Student: What surface does this minibinder cover on its target, the PadR-like family transcriptional regulator from Halobacteria?

The target is: MLPLALLYAHEEHQIDGRTRFQKLIFLMQMEGNLENLTPTDTYRFEPYDYGPFSSRLYDDLDAHIERGLIDDSKEKLDEEDDIVKYKYQLKPEGRDFVGEKISDGDIERIVQEAERIVREYGDIRLPDLIDIVYSKYPDYAENSVLR

The starting binder is: MTIKERVVETMKEDGWDELHEPEEIEFRPIQHDIALLYAKGNFFGVFYIDGDVIFVLPAEELQ

In silico complex, binder last:
């Protein structure tokens, strides 16, 4: 539910880039008041070579794409070095799914916390967002090639 | 315009004018949207993609 809620909370229901998605979900878990989450709704982040990372986030995104809730677009920008621009957008079906869950009262808190995270971090440039994460959560910088 | 041409333009705009044909640029991806940036085989800094915008941070700014 966290990826769907985070997309829903963005103005265009869109997130540009995989690294931005990872960092925003991480911040949502660290700073959100998500008392009603189950262990299956949360991600275990590890200190990776560009900060906190969860591979399961990508598995969940792929599952939501397969279910037709999220659309992804990929633009390969460099054939040799595997530089790829990703964009994730909540489809109308995904918006309806989240909207139904809000009406049921199960995820209203999650969406409210996602909205707070978007207001605080959503417009921050990616290099600055990474710096903020490292400054606030230095244990996740221990394996970084960026610092 | 290629992504390597965009990198060269960005380096020029930022005042890093020791340059560089696009084919001299090499990436070592950390993730698809973050890479170590090499110019003529020498480490230059970090390259980021953030939507339609790119960032090039020289090594001296990574401390």
């Amino acid at each position: 539910m966290l990826p769907l809620a985070l997309l829903y909370a963005h103005e265009e229901h869109q997130i540009d880039g995989r690294t931005r998605f990872q960092k925003l979900i991480f911040l949502m878990q660290m700073e959100g008041n998500l008392e009603n989450l189950t262990p299956t709704d949360t991600y275990r982040f590890e200190p990776y070579d560009y900060g906190p990372f969860s591979s399961r986030l990508y598995d969940d995104l792929d599952a939501h794409i397969e279910r037709g809730l999220i659309d992804d677009s990929k633009e390969k920008l460099d054939e040799e070095d595997d530089i790829v621009k990703y964009k994730y957008q909540l489809k109308p079906e995904g918006r309806d799914f989240v909207g139904e869950k809000i009406s049921d009262g199960d995820i209203e808190r999650i969406v409210q916390e996602a909205e707070r995270i978007v207001r605080e971090y959503g417009d921050i440039r990616l290099p600055d967002l990474i710096d903020i994460v490292y400054s606030k959560y230095p244990d996740y910088a221990e394996n970084s090639v960026l610092r | 315009m290629t992504i390597k041409e965009r990198v060269v333009e960005t380096m020029k705009e930022d005042g890093w004018d020791e340059l560089h044909e696009p084919e001299e640029i090499e990436f070592r991806p950390i993730q698809h949207d973050i890479a170590l940036l090499y110019a003529k085989g020498n480490f230059f800094g970090v390259f980021y993609i953030d939507g339609d915008v790119i960032f090039v941070l020289p090594a001296e700014e990574l401390q």

Tutor: It covers an acidic loop around the target's Asp78 and Asp81, flanked by Leu77 and Ile83, a polar patch at Arg18, Thr19 and Arg20, and a more hydrophobic region that includes Tyr50, Leu126 and Pro127. All structures and binding effects here are computed predictions rather than laboratory measurements. Each step changes the binder and is compared with the parent, the best design so far.

Student: Does Phe27 to Gly undermine what the parent already does well?

Tutor: Yes, it severely undermines predicted binding. In the parent, the ring lies against the target's Asp78, Asp81 and Ile83, and a backbone hydrogen bond reaches Asp81. With glycine, no reliable complex emerges, probably because the ring's packing is gone and the strand is more flexible.

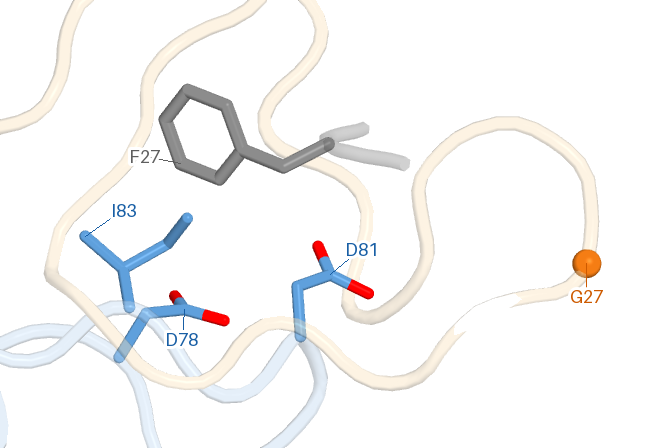
Phe27 to Gly on the parent's pose, with the old side chain gray, the new residue orange, and target Asp78, Asp81 and Ile83 blue. Here and below, any dashes link polar atoms that lie close in one sampled model; the text goes by what most predictions agree on, which may be fewer bonds.

Student: Would you classify Lys4 to Tyr with Gly51 to Trp as affinity-enhancing, affinity-reducing or neutral?

Tutor: Strongly affinity-reducing, by prediction. Lys4 forms salt bridges with the target's Asp78, Glu80 and Asp81, while Gly51 only grazes the target. The variant cannot be placed with confidence. Lost charge or a crowded loop could be responsible, but this step cannot separate them.

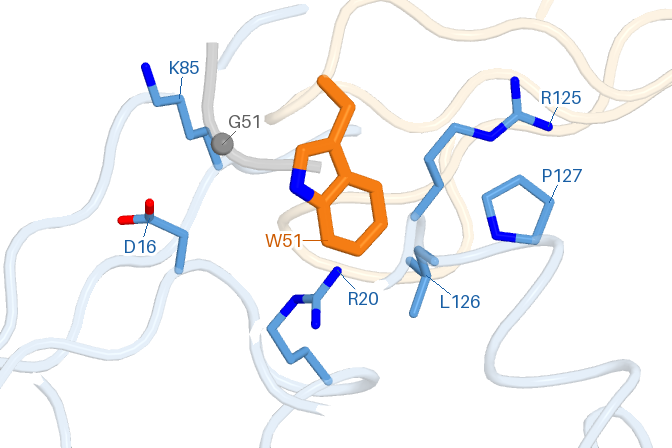
Gly51 to Trp on the parent's pose, near target Asp16, Arg20 and Lys85.

Student: Assume Ile30 to Trp and Asp50 to Ser are introduced. Is binding predicted to drop?

Tutor: Yes, it is predicted to drop sharply. Ile30 rests on the target's Tyr50 and Val145, and the binder's Asp50 pairs with target Arg20 and hydrogen-bonds to the backbone of target Leu126. No dependable arrangement remains, perhaps through added bulk, the missing salt bridge, or both.

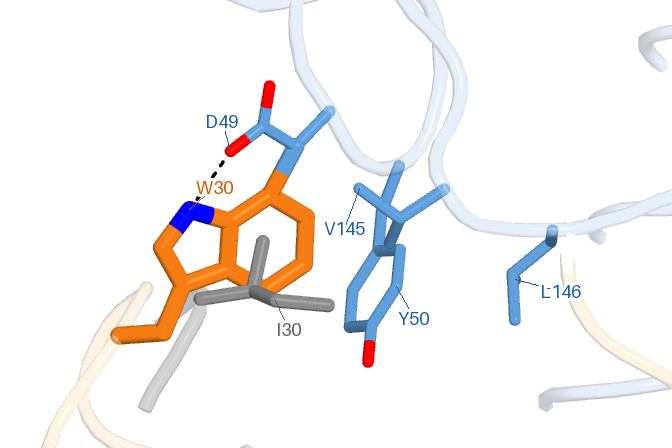
Ile30 to Trp, beside target Asp49, Tyr50, Val145 and Leu146.

Student: Does Ile3 to Leu undermine the parent's fit?

Tutor: No, it is predicted to build on it, and this becomes the parent. This helix position keeps its contact with target Leu77 and trades Asp78 for Ile83. A hydrocarbon side chain plausibly suits that nonpolar partner better than the acidic one.

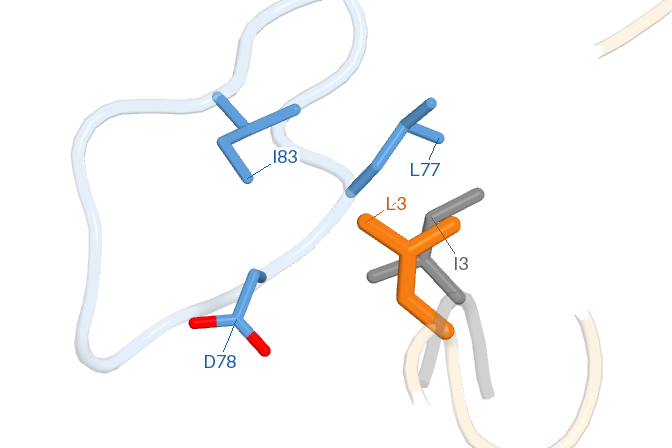
Ile3 to Leu, beside target Leu77, Asp78 and Ile83.

Student: How would you classify Gly51 to Gln?

Tutor: As strongly affinity-reducing in the model. Glycine brushes the target's Asp16 and Lys85, and glutamine merely brushes Asp16 and Arg20. Contacts elsewhere show both gains and losses, so they explain little. This loop may need a backbone shape that glycine adopts easily, which would also fit the tryptophan result.

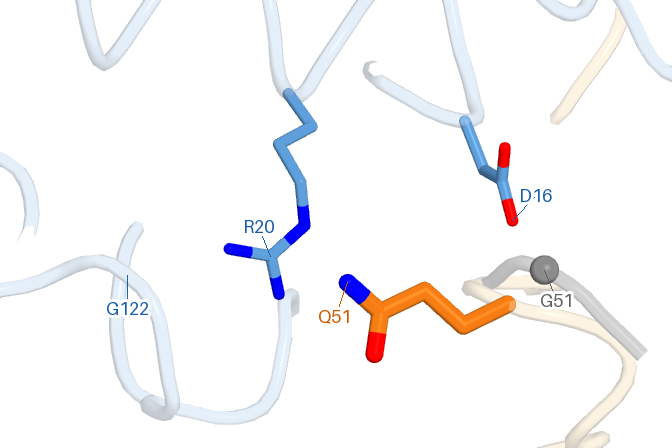
Gly51 to Gln, near target Asp16, Arg20 and Gly122.

Student: Suppose we change Leu3 to Val. Is binding predicted to drop?

Tutor: Yes, it is predicted to drop, so leucine stays. Valine touches target Leu77 and Asp78, as isoleucine does, and loses Ile83. Leucine branches farther from the backbone than either, which may let it reach that residue.

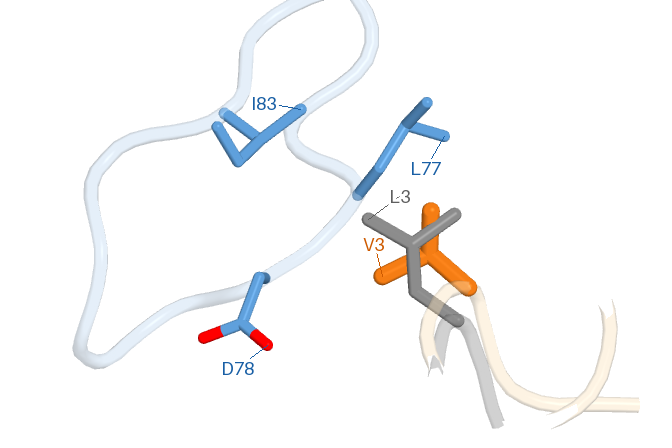
Leu3 to Val, beside target Leu77, Asp78 and Ile83.

Student: Do Ile49 to Val and Leu57 to Ile undermine the parent's strengths?

Tutor: No, they build on them in the prediction, and both carry forward. Val49 keeps the target's Leu77 and Lys85 but gives up Ile83, while position 57 still meets target Pro127. Valine and isoleucine both suit strands, but the contacts do not explain the gain, and neither change can take sole credit.

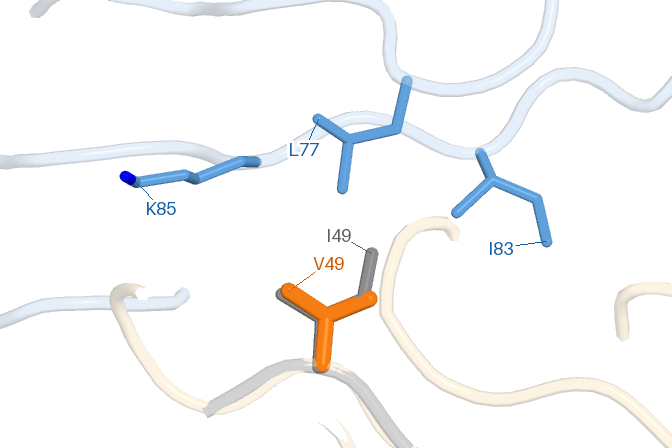
Ile49 to Val, beside target Leu77, Ile83 and Lys85.

Student: Is Pro29 to Asn affinity-enhancing, affinity-reducing or neutral?

Tutor: Affinity-enhancing, as modelled, and it joins the parent. Proline hardly reaches the target's Asp81 and Ile83, whereas asparagine hydrogen-bonds to target Asp49 and makes a backbone hydrogen bond with Tyr50. Proline has no hydrogen-bond donor, so the new polar links may explain the gain. The binder's Ile30 also moves from target Val145 and Leu146 to Asp81 and Ile83.

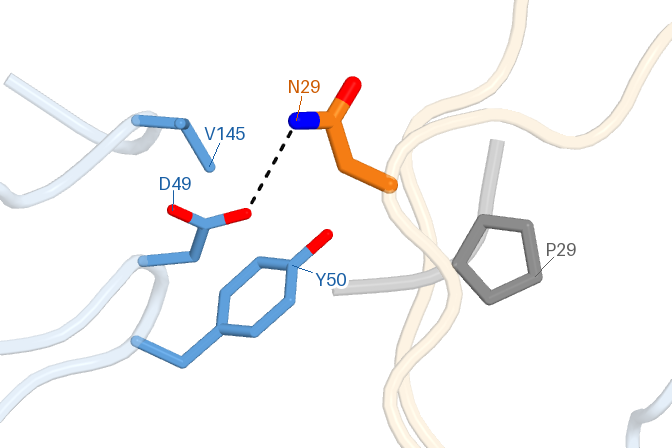
Pro29 to Asn, with the old binder laid onto the new pose, near target Asp49, Tyr50 and Val145.

Student: Assume Asn29 to Arg comes with His32 to Ser. Is binding predicted to drop?

Tutor: Yes, predicted binding falls. Arginine turns to the target's Asp82, giving up the bonds to Asp49 and Tyr50. Serine keeps histidine's backbone pairing with target Val84 but loses the hydrogen bond to Arg18 and the contact with Tyr58. Either change could contribute.

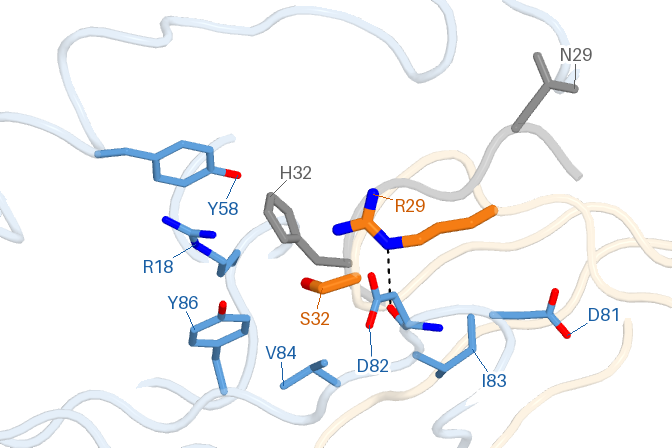
Asn29 to Arg and His32 to Ser, among target Arg18, Tyr58, Asp82, Val84 and Tyr86.

Student: Does Lys4 to Leu undermine the parent?

Tutor: No, it is predicted to keep pace, and the parent stays. In this parent the lysine only skims the target's Glu80 and Asp81, and leucine makes no lasting contact. There seems to be little charge pairing left to lose.

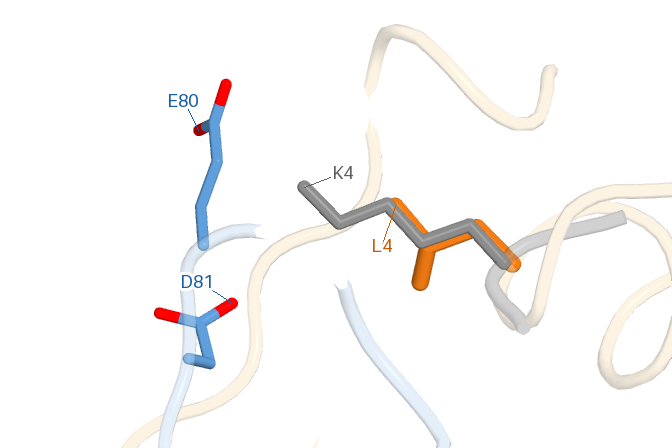
Lys4 to Leu, near target Glu80 and Asp81.

Student: Which class does Leu36 to Lys fall into?

Tutor: Affinity-reducing, by a wide computed margin. Leu36 sits on a strand against the target's Tyr50 and Val145, with a backbone hydrogen bond to Tyr50. With lysine, the binder finds no convincing position. Burying a charge among those largely nonpolar groups is probably costly.

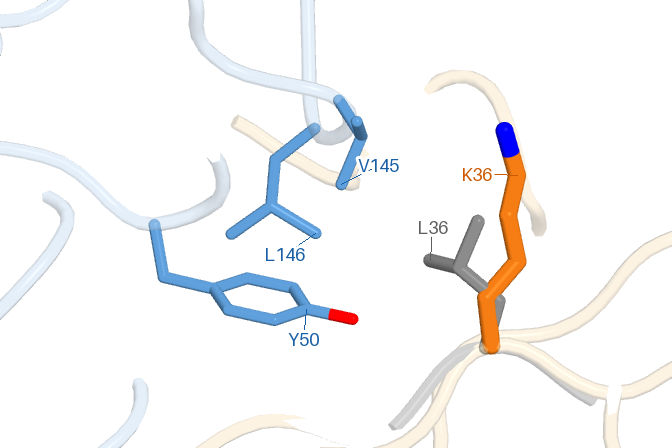
Leu36 to Lys on the parent's pose, beside target Tyr50, Val145 and Leu146.

Student: If Tyr48 to Ile is introduced, is binding predicted to drop?

Tutor: Yes, it is predicted to drop steeply. The tyrosine spreads across the target's Leu126, Pro127 and Ile130, and with isoleucine the docking becomes uncertain. Being hydrophobic is apparently not enough, since this helical surface may need the reach and flat face of a ring.

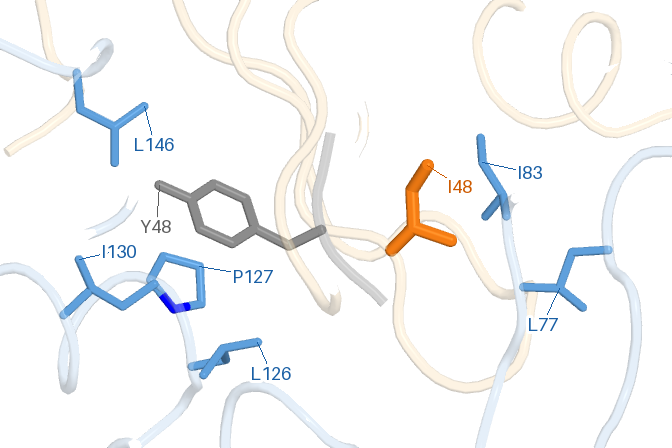
Tyr48 to Ile on the parent's pose, beside target Leu126, Pro127 and Ile130.

Student: Does Arg28 to Lys undermine what the parent does well?

Tutor: Yes, it greatly undermines modelled binding. Arginine only grazes the target's Tyr50, and lysine has no steady partner there. The charge is the same, and the contacts do not account for so large a loss.

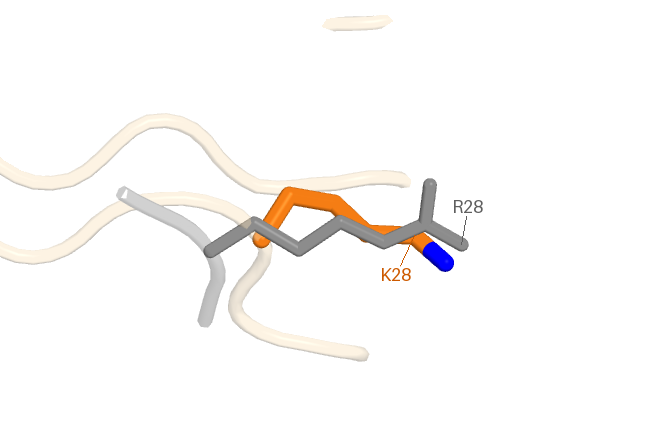
Arg28 to Lys, with the old binder laid onto the new pose and no target residue close enough to draw.

Student: How would you classify Val7 to Ile together with His32 to Ser?

Tutor: Neutral in predicted affinity, so neither is kept. Position 7 has no stable target contact either way. Serine loses histidine's packing against target Tyr58 and Tyr86, but still touches Arg18, retains the backbone pairing with Val84 and adds a hydrogen bond there. This suggests that Arg29 is the costlier change in the earlier pair, although serine is never tested alone.

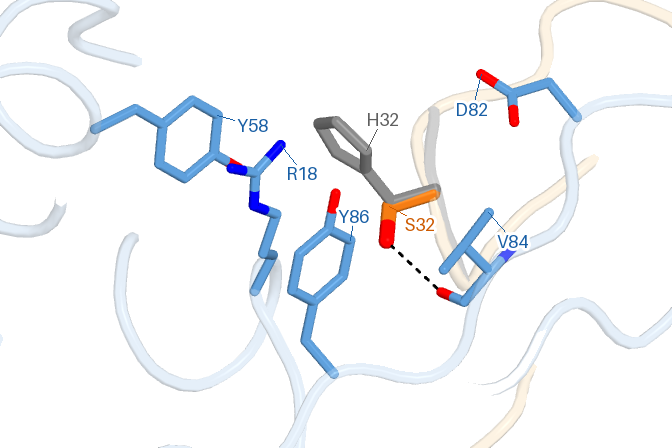
His32 to Ser, among target Arg18, Tyr58, Val84 and Tyr86.

Student: Assume Ala35 to Leu. Is binding predicted to drop?

Tutor: Yes, a large drop is predicted. Alanine lies at the edge of target Tyr50, whereas leucine meets target Ile83 and the binder shifts. New contacts form, but the binder's Asn29 and Gln31 lose links to Tyr50. The larger side chain probably does not fit the parent's arrangement.

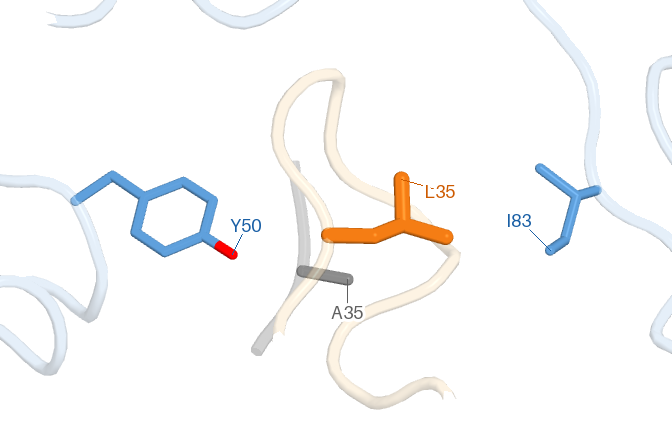
Ala35 to Leu, near target Tyr50 and Ile83.

Student: Does His32 to Met undermine the parent's interface?

Tutor: Yes, badly, according to the prediction. Histidine hydrogen-bonds to the target's Arg18, nestles against Tyr58 and Tyr86, and pairs with the Val84 backbone. Methionine yields no trustworthy complex. Since serine appears tolerated, the site may prefer a polar, hydrogen-bonding side chain to a long, greasy one.

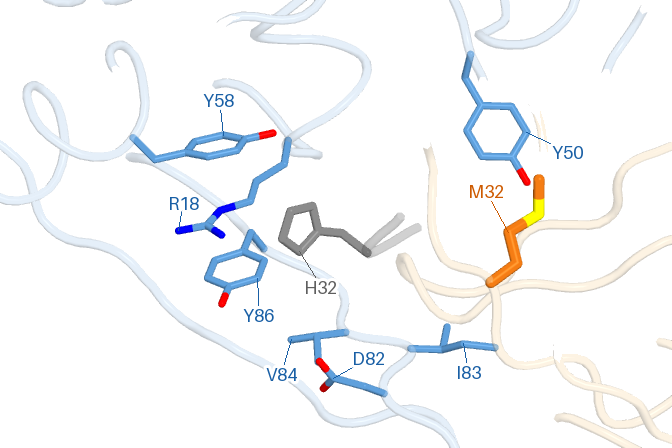
His32 to Met on the parent's pose, among target Arg18, Tyr58, Val84 and Tyr86.

Student: Is Phe47 to Leu enhancing, reducing or neutral for affinity?

Tutor: It is predicted to be affinity-enhancing, and it becomes the parent. Phenylalanine presses on target Ile83, which leucine scarcely reaches. Meanwhile the binder's Phe27 gains contact with target Asp78 as its Leu3 loses it. A smaller residue on this strand may let its neighbours settle, though the contacts give no clear reason.

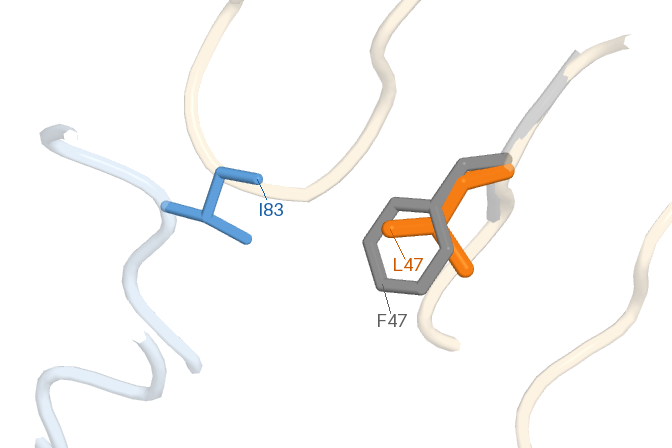
Phe47 to Leu, beside target Ile83.

Student: Suppose Gln63 to Glu is made. Is binding predicted to drop?

Tutor: No, it is predicted to stay level, and the parent is retained. This terminal glutamine lightly brushes the target's Leu146 and Arg147. Glutamate could in principle pair with that arginine, but forms no steady contact, perhaps because the chain end is mobile.

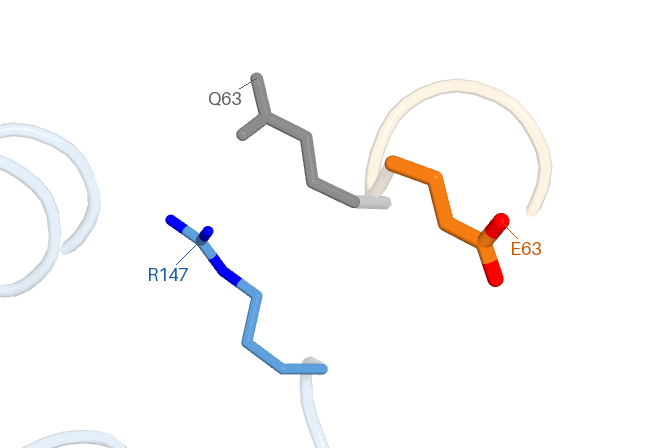
Gln63 to Glu, near target Arg147.

Student: Does Ile34 to Trp undermine the parent?

Tutor: Yes, it heavily undermines expected binding. Isoleucine fits against the target's Thr19 and Tyr50, while tryptophan keeps only Tyr50. The binder's Asn29, Gln31 and His32 also lose contacts with target Asp49, Phe53 and Tyr58, respectively. The bulky ring probably displaces that neighbouring loop.

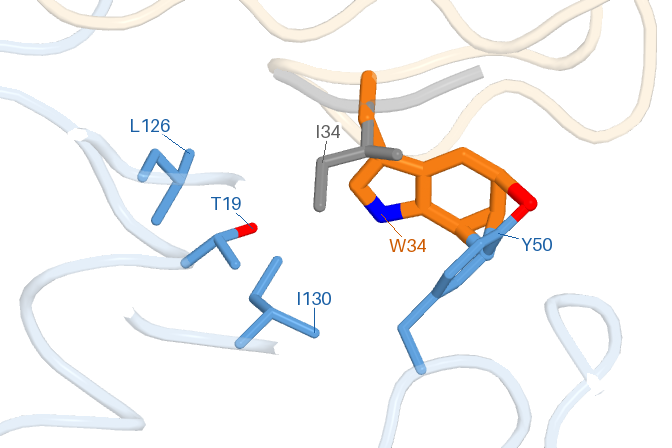
Ile34 to Trp, near target Thr19, Tyr50, Leu126 and Ile130.

Student: Which design ranks highest overall?

Tutor: The one carrying Ile3 to Leu, Pro29 to Asn, Phe47 to Leu, Ile49 to Val and Leu57 to Ile. It is predicted to bind far better than the start, and its interface is modelled with confidence.

Its sequence is: MTLKERVVETMKEDGWDELHEPEEIEFRNIQHDIALLYAKGNFFGVLYVDGDVIFVIPAEELQ

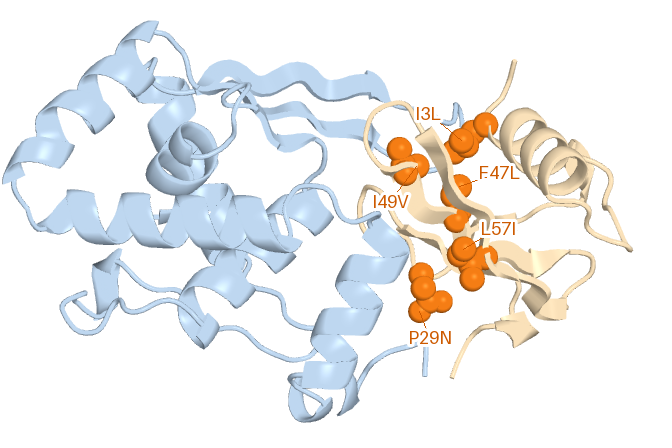
The whole final complex, with the target pale blue, the binder pale orange, and side chains that differ from the start as orange spheres.

Student: So what does this target want from a binder?

Tutor: The predictions favor well-sized hydrophobic side chains around a hydrogen-bonding loop. The binder's aromatic Phe27 covers target Asp78, Asp81 and Ile83, and its Tyr48 covers target Leu126, Pro127 and Ile130. Leucine at binder position 3 spans target Leu77 and Ile83, while the binder's Ile34 and Leu36 lie against target Tyr50.

In the binder's loop, they favor Asn29 for bonding to target Asp49 and Tyr50, and a polar residue such as histidine at position 32, beside target Arg18 and Val84. They also favor the binder's Leu47, and its Val49 and Ile57 as a pair. The salt bridge from binder Asp50 to target Arg20 persists, though its contribution is never isolated.

The predictions argue against adding bulk at binder positions 34, 35 and 51, a charge at 36, methionine at 32, or losing the rings at 27 and 48. Binder positions 4 and 63 each tolerate a change, but sparse contact does not guarantee that freedom: Arg28 and Gly51 hardly meet the target, yet replacing either brings a large predicted loss.